# Fitting a minibinder to an FMN reductase

The target is a bacterial NADPH-dependent FMN reductase. The site on it spans two helices, a short strand and the neighbouring loops, where nonpolar patches alternate with charged side chains.

Target sequence: MSNQPITVLGISGSLRKQSYNTAALEAAMELAPPGMTLVKADISDLPLYNQDLHTDVFPDVVERFRQQIHAADALLFVTPEYNYSIPGVLKNAIDWASRPPAQPFAGKPAAIMGVSPGAIGTARAQYHLRQVAVFLDLKLVNKPEVMIGGAKDRFDEAGKLTHEPTRDFVRQLLVSLHDWAVLLKK

Starting minibinder: GQNPEDYTPALMEIHYAQSVRENVQMQTEADGGKPLSEADQAEVQQFEQEFRDYLEANKDDPDVQEYLQ

The binder has 69 residues, so every higher residue number here belongs to the target. Each step alters the best design so far, called the reference. All structures, and all verdicts on whether a change helps or hurts binding, are computed rather than measured.

## Along the binder's first helix

Step 1 is D31Q. The binder's D31, near the end of helix 1, forms a salt bridge with the target's R154 and a hydrogen bond to H163. Predicted affinity is flagged as sharply down. The variant cannot be placed reliably, but a plausible cause is that neutral glutamine cannot pair with arginine's positive charge.

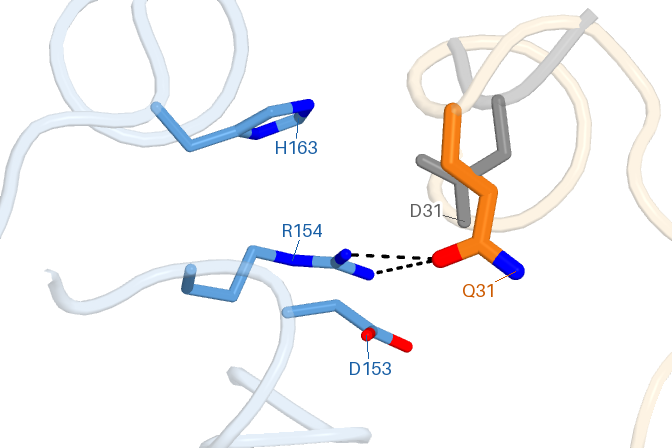
D31Q, with the old side chain in gray, the new one in orange, and target residues D153, R154 and H163 in blue. The close-ups each come from a single predicted structure, whose polar contacts are dashed; only those that persist from model to model count as bonds in the text.

Step 2 combines M12F, S19Y and D31Q. M12 rests against the target's Y127, S19 hydrogen-bonds to E145, and D31 pairs with R154. According to the structural model, binding decreases greatly. No dependable pose emerges, and since D31Q is so costly alone, little can be said about the new rings.

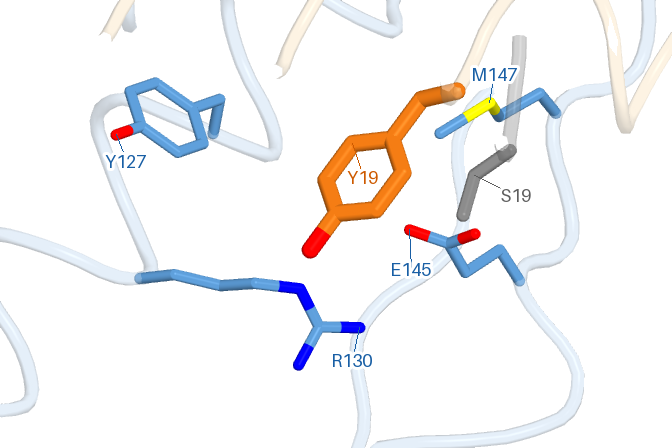
S19Y beside target residues Y127, R130, E145 and M147.

Step 3, D31N, swaps the acid facing R154 and H163 for an amide of nearly the same shape. It probably impairs binding, the prediction says. Its placement is uncertain, but a loss from so close a mimic suggests that the charge itself matters.

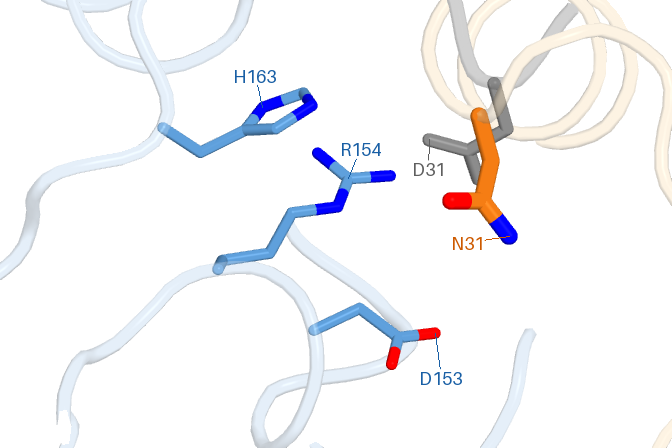
D31N near target residues D153, R154 and H163.

Step 4 is H15R. The histidine lies against Y127 and hydrogen-bonds to it and to E145. The change is likely a wash, so H15 stays. Arginine keeps the Y127 contacts, reaches N142 and forms a salt bridge with E145, but repulsion from the target's nearby R130 may cancel the gains.

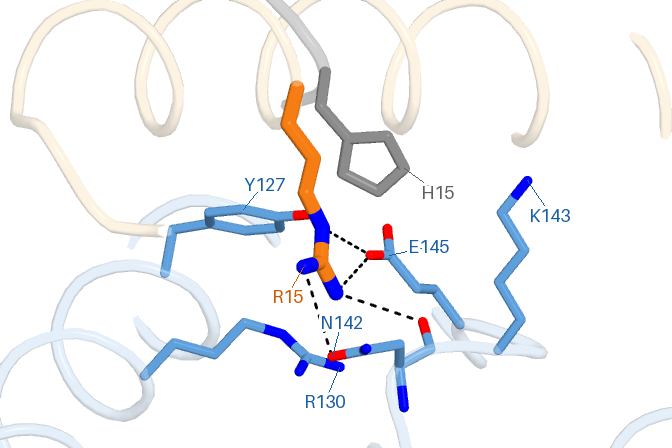
H15R among target residues Y127, R130, N142 and E145.

## The target's A119 loop and M147 strand

Step 5 makes E43N in helix 2, where the glutamate lies across the target's G118 and I120 and hydrogen-bonds to the backbone of A119. Computed affinity registers as down. Without a reliable pose the reason is tentative: a neutral amide generally accepts hydrogen bonds less strongly than a carboxylate.

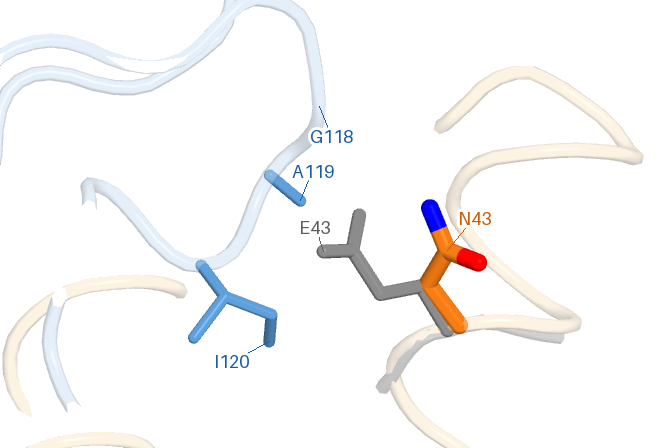
E43N beside target residues G118, A119 and I120.

Step 6 brings H15Y, N23W and A30S. H15 engages Y127 and E145, N23 touches M147 on the strand, and A30 meets P165. The model predicts much weaker binding. It offers no trustworthy arrangement of the complex; every replacement adds bulk, so crowding is possible, but no single change can be blamed.

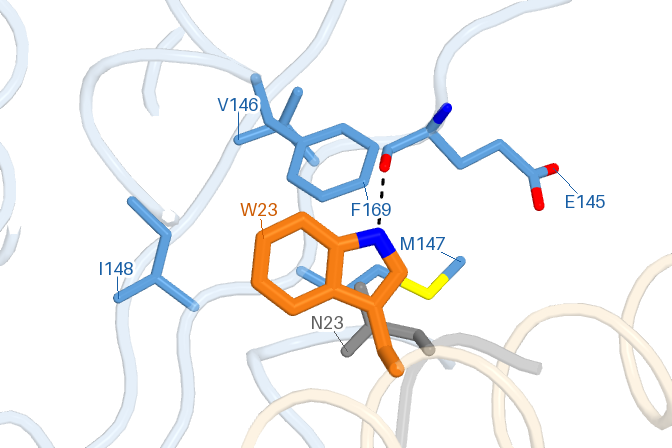
N23W with target residues E145, V146, M147, I148 and F169.

## The target helices bearing Y127 and F169

Step 7 joins Y16F, D31S and Q46V. Y16 covers A123, R124 and Y127, D31 holds R154 and H163, and Q46 hydrogen-bonds to Y84. By the prediction, this set probably weakens binding. The new contacts are unclear. Each change removes a polar group or charge, and losing the acid at 31 could be enough.

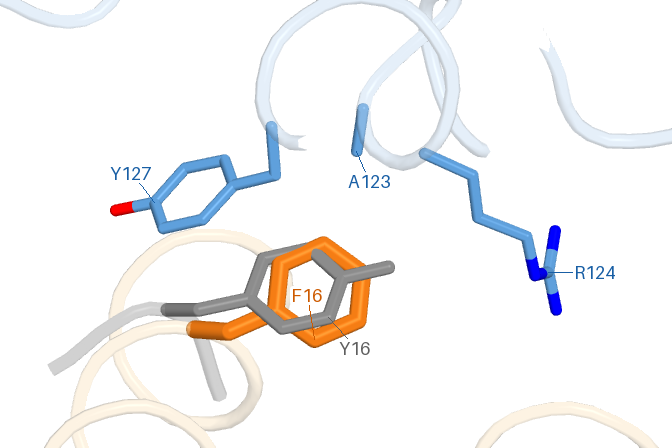
Y16F against target residues A123, R124 and Y127.

Step 8 makes L11Q, M26K and Q27Y, all in helix 1. L11 has no lasting contact with the target, M26 leans on F169, and Q27 hydrogen-bonds to the backbone of G149. The trio is likely an improvement, and all three changes enter the reference.

Q11 still finds no steady partner, and K26 still leans on F169. Y27 nestles among I148, R154, H163 and F169 and hydrogen-bonds to T166, while D31 loses its bond to H163. A broad ring with a polar tip seems suited to this mixed surface, although its contribution is not isolated.

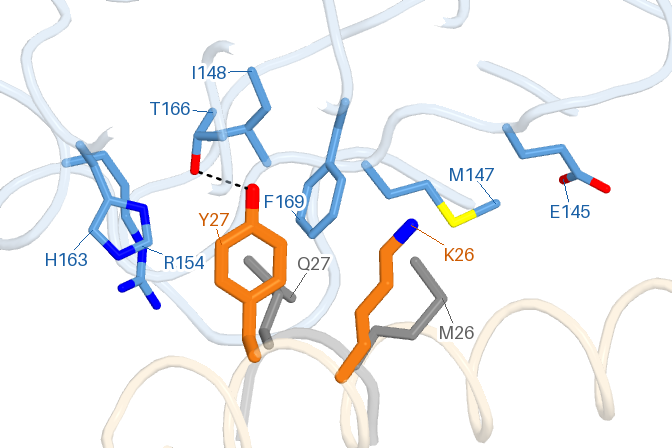
Q27Y and M26K with target residues I148, R154, H163, T166 and F169.

Step 9 is Y16M, replacing a ring that now touches A123 and Y127. Predicted affinity comes back up on the reference's, so M16 is carried forward. Methionine contacts R124 as well as A123 and Y127, perhaps because a flexible chain follows this helix better than a rigid ring. Elsewhere, F47 reaches R124, S19 bonds to Y127 and D31 regains H163, though H15 loses its bond to E145.

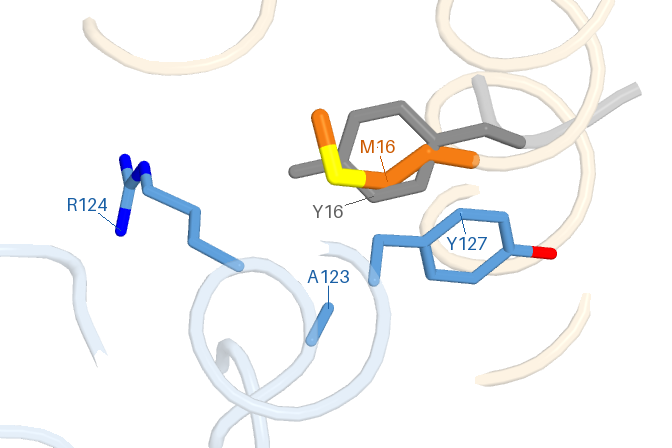
Y16M against target residues A123, R124 and Y127.

Step 10 combines M12W, Y27S and D31Y. M12 touches Y127, Y27 occupies the patch between I148 and F169, and D31 engages R154 and H163. In the structural model, binding falls steeply. W12 spreads onto R130, Q131 and V134, but S27 only grazes R154 and Y31 has no stable partner. These losses presumably outweigh the extra packing.

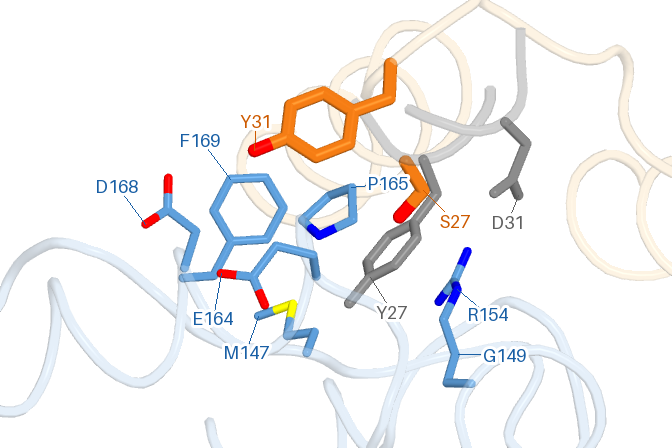
Y27S and D31Y near target residues M147, G149, R154, P165 and F169.

## Helix 2 and the edges of the interface

Step 11, E43D, shortens the acid that spans G118 and I120 and bonds to A119. This probably makes no difference to predicted binding, and E43 stays. Aspartate shifts its packing to A119 and keeps the backbone hydrogen bond. Set beside E43N, this suggests that the carboxylate matters more than the length.

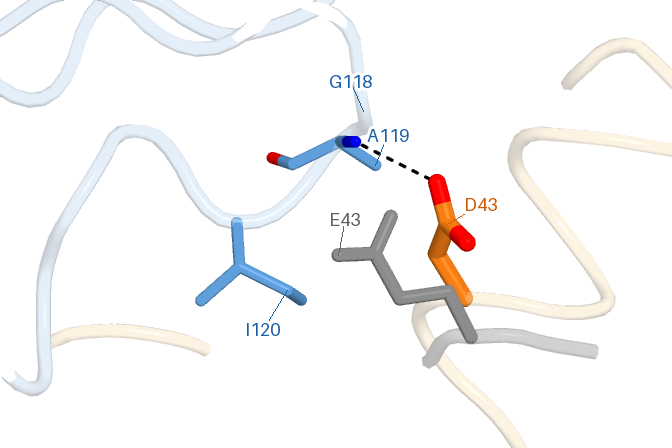
E43D beside target residues G118, A119 and I120.

Step 12 is D40L, at a helix 2 residue resting on A119. The likely result is a draw, leaving the reference unchanged. Leucine adds contact with G118, while Y27 slips off I148. The small residues of this loop may offer a hydrophobic side chain little to bury.

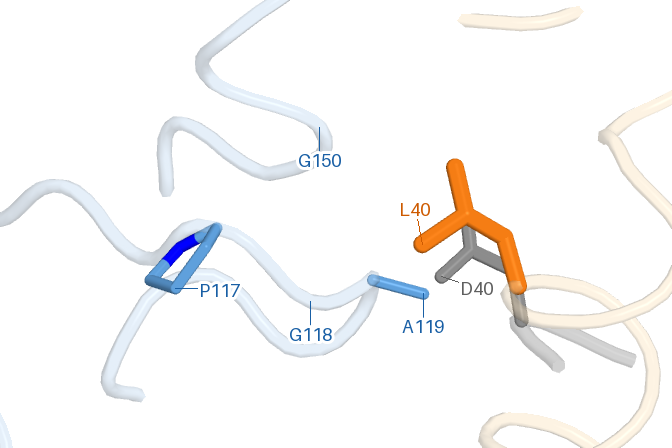
D40L near target residues P117, G118, A119 and G150.

Step 13 makes Q2N in the binder's opening loop, where Q2 shares a backbone hydrogen bond with the target's N142. Computed affinity reads flat, and Q2 is retained. Asparagine merely brushes N142, so that bond appears to contribute little.

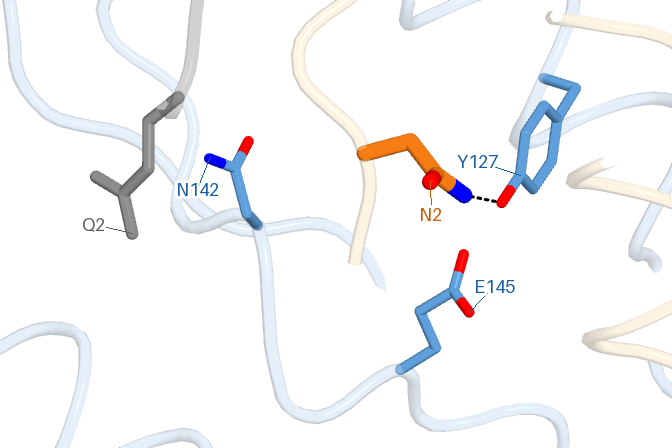
Q2N, with the old binder laid onto the new pose, near target residues Y127, N142 and E145.

Step 14, K26A, trims the helix 1 side chain lying against F169. According to the model, binding is essentially unaffected, and K26 remains. Alanine hardly reaches F169, which implies that this packing is dispensable, perhaps because Y27 also covers that ring.

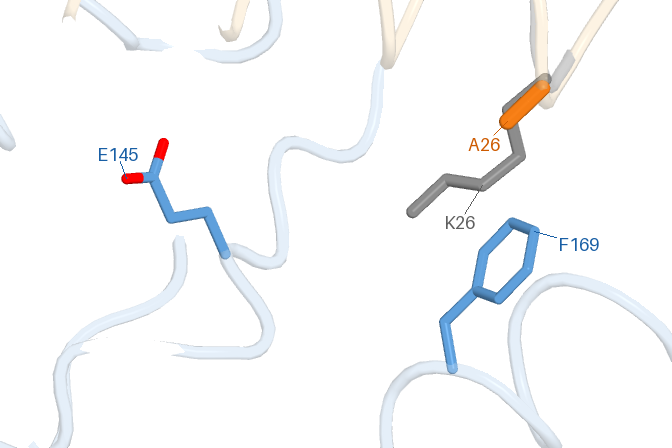
K26A beside target residues E145 and F169.

## Across the site, from Y127 to R154

Step 15 groups H15I, N23W and E43Y. H15 rests on Y127, N23 touches M147 and bonds to its backbone, and E43 holds the A119 loop. Together they probably do heavy damage to modelled binding. I15 keeps Y127, and W23 keeps the backbone bond while spreading over E145, V146 and F169. Y43 touches only G118. Its lost bond to A119 is a reasonable suspect, though the bulky tryptophan may share the blame.

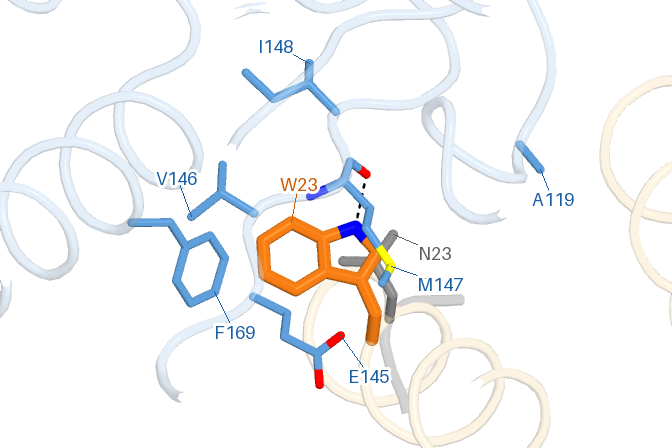
N23W among target residues E145, V146, M147, I148 and F169.

Step 16 makes P4E, S19F and Y27W. P4, in the opening loop, skims V134 and N142; S19 bonds to Y127 and E145; Y27 sits in its patch, bonded to T166. This is likely a major setback. E4 makes no lasting contact, F19 trades hydrogen bonds for packing, and W27 retains only R154. Neither new ring has a hydroxyl, and either may be too large for its place.

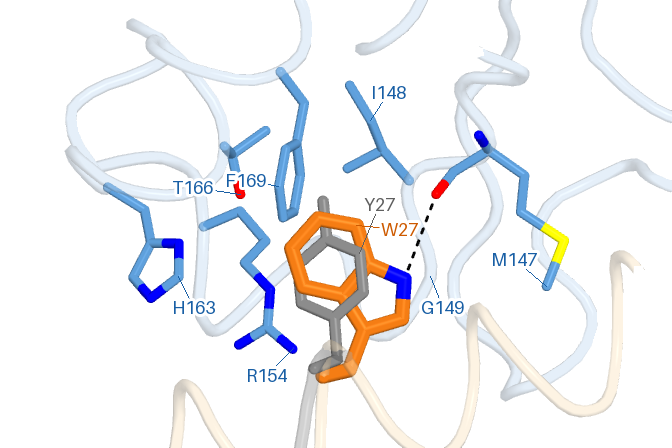
Y27W with target residues I148, R154, H163, T166 and F169.

Step 17 is D31W, which puts a large ring in place of the acid paired with R154 and H163. Predicted affinity is marked far down. Tryptophan lies against D153, R154 and H163 without a salt bridge, and Y27 loses its H163 contact and T166 bond. Packing seems unable to substitute for charge here, and the bulk may disturb the tyrosine one turn away.

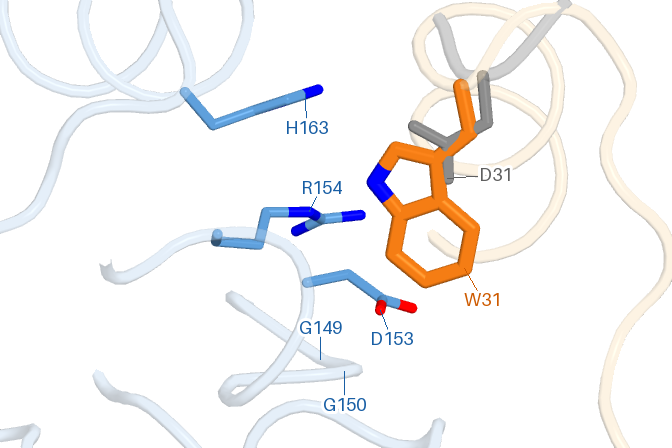
D31W near target residues G149, D153, R154 and H163.

Step 18 combines Q2M, N23E and E43R, at residues that hydrogen-bond with N142, M147 and A119 respectively. The structural model points to a large decrease in binding. M2 and E23 preserve their bonds, whereas R43 touches only G118 and D40 takes over the bond to A119. Reversing the charge at 43 may be responsible, but the changes cannot be separated.

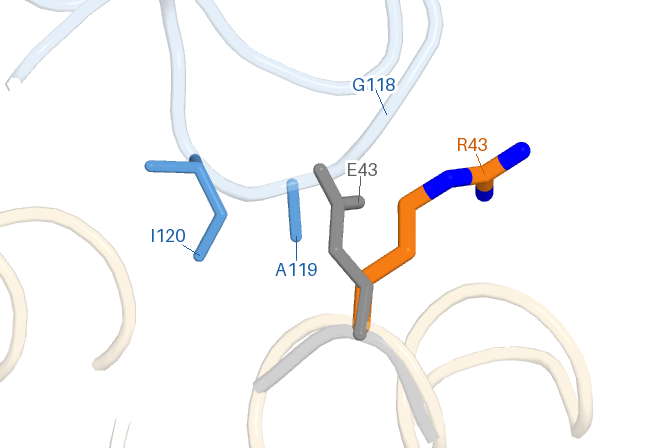
E43R beside target residues G118, A119 and I120.

## The whole interface

The best design comes from step 9 and carries L11Q, Y16M, M26K and Q27Y. It is predicted to bind far better than the start, with a confidently modelled interface.

Final sequence: GQNPEDYTPAQMEIHMAQSVRENVQKYTEADGGKPLSEADQAEVQQFEQEFRDYLEANKDDPDVQEYLQ

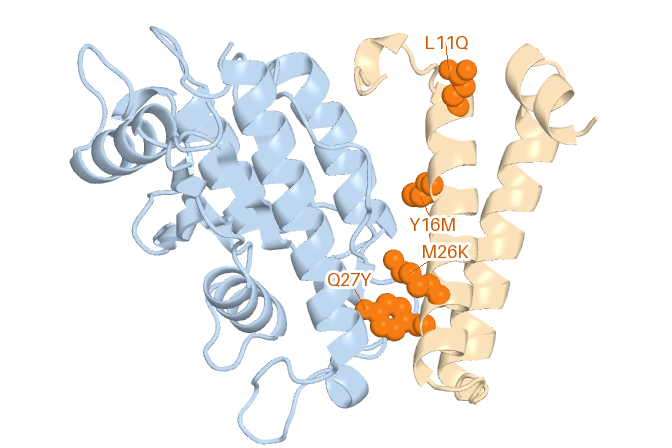
The final complex, with the target in pale blue, the binder in pale orange and the side chains that differ from the start as orange spheres.

The predictions favor, most clearly, aspartate at binder position 31, facing the target's R154 and H163; every variant without it fares worse. They also favor an acid at 43, either glutamate or aspartate, against the A119 backbone, and methionine over tyrosine at 16, along A123, R124 and Y127. Tyrosine appears to suit position 27, between I148, T166 and F169, though that evidence comes only from combined changes. The same caution applies to keeping the small, polar S19 and N23 opposite E145 and M147.

Positions 2, 15, 26 and 40 each tolerate the single change tried there, without gain. What the predictions advise against is removing the acid at 31 or 43, or trading a well-placed polar group for a bulky ring, even one that touches more of the target.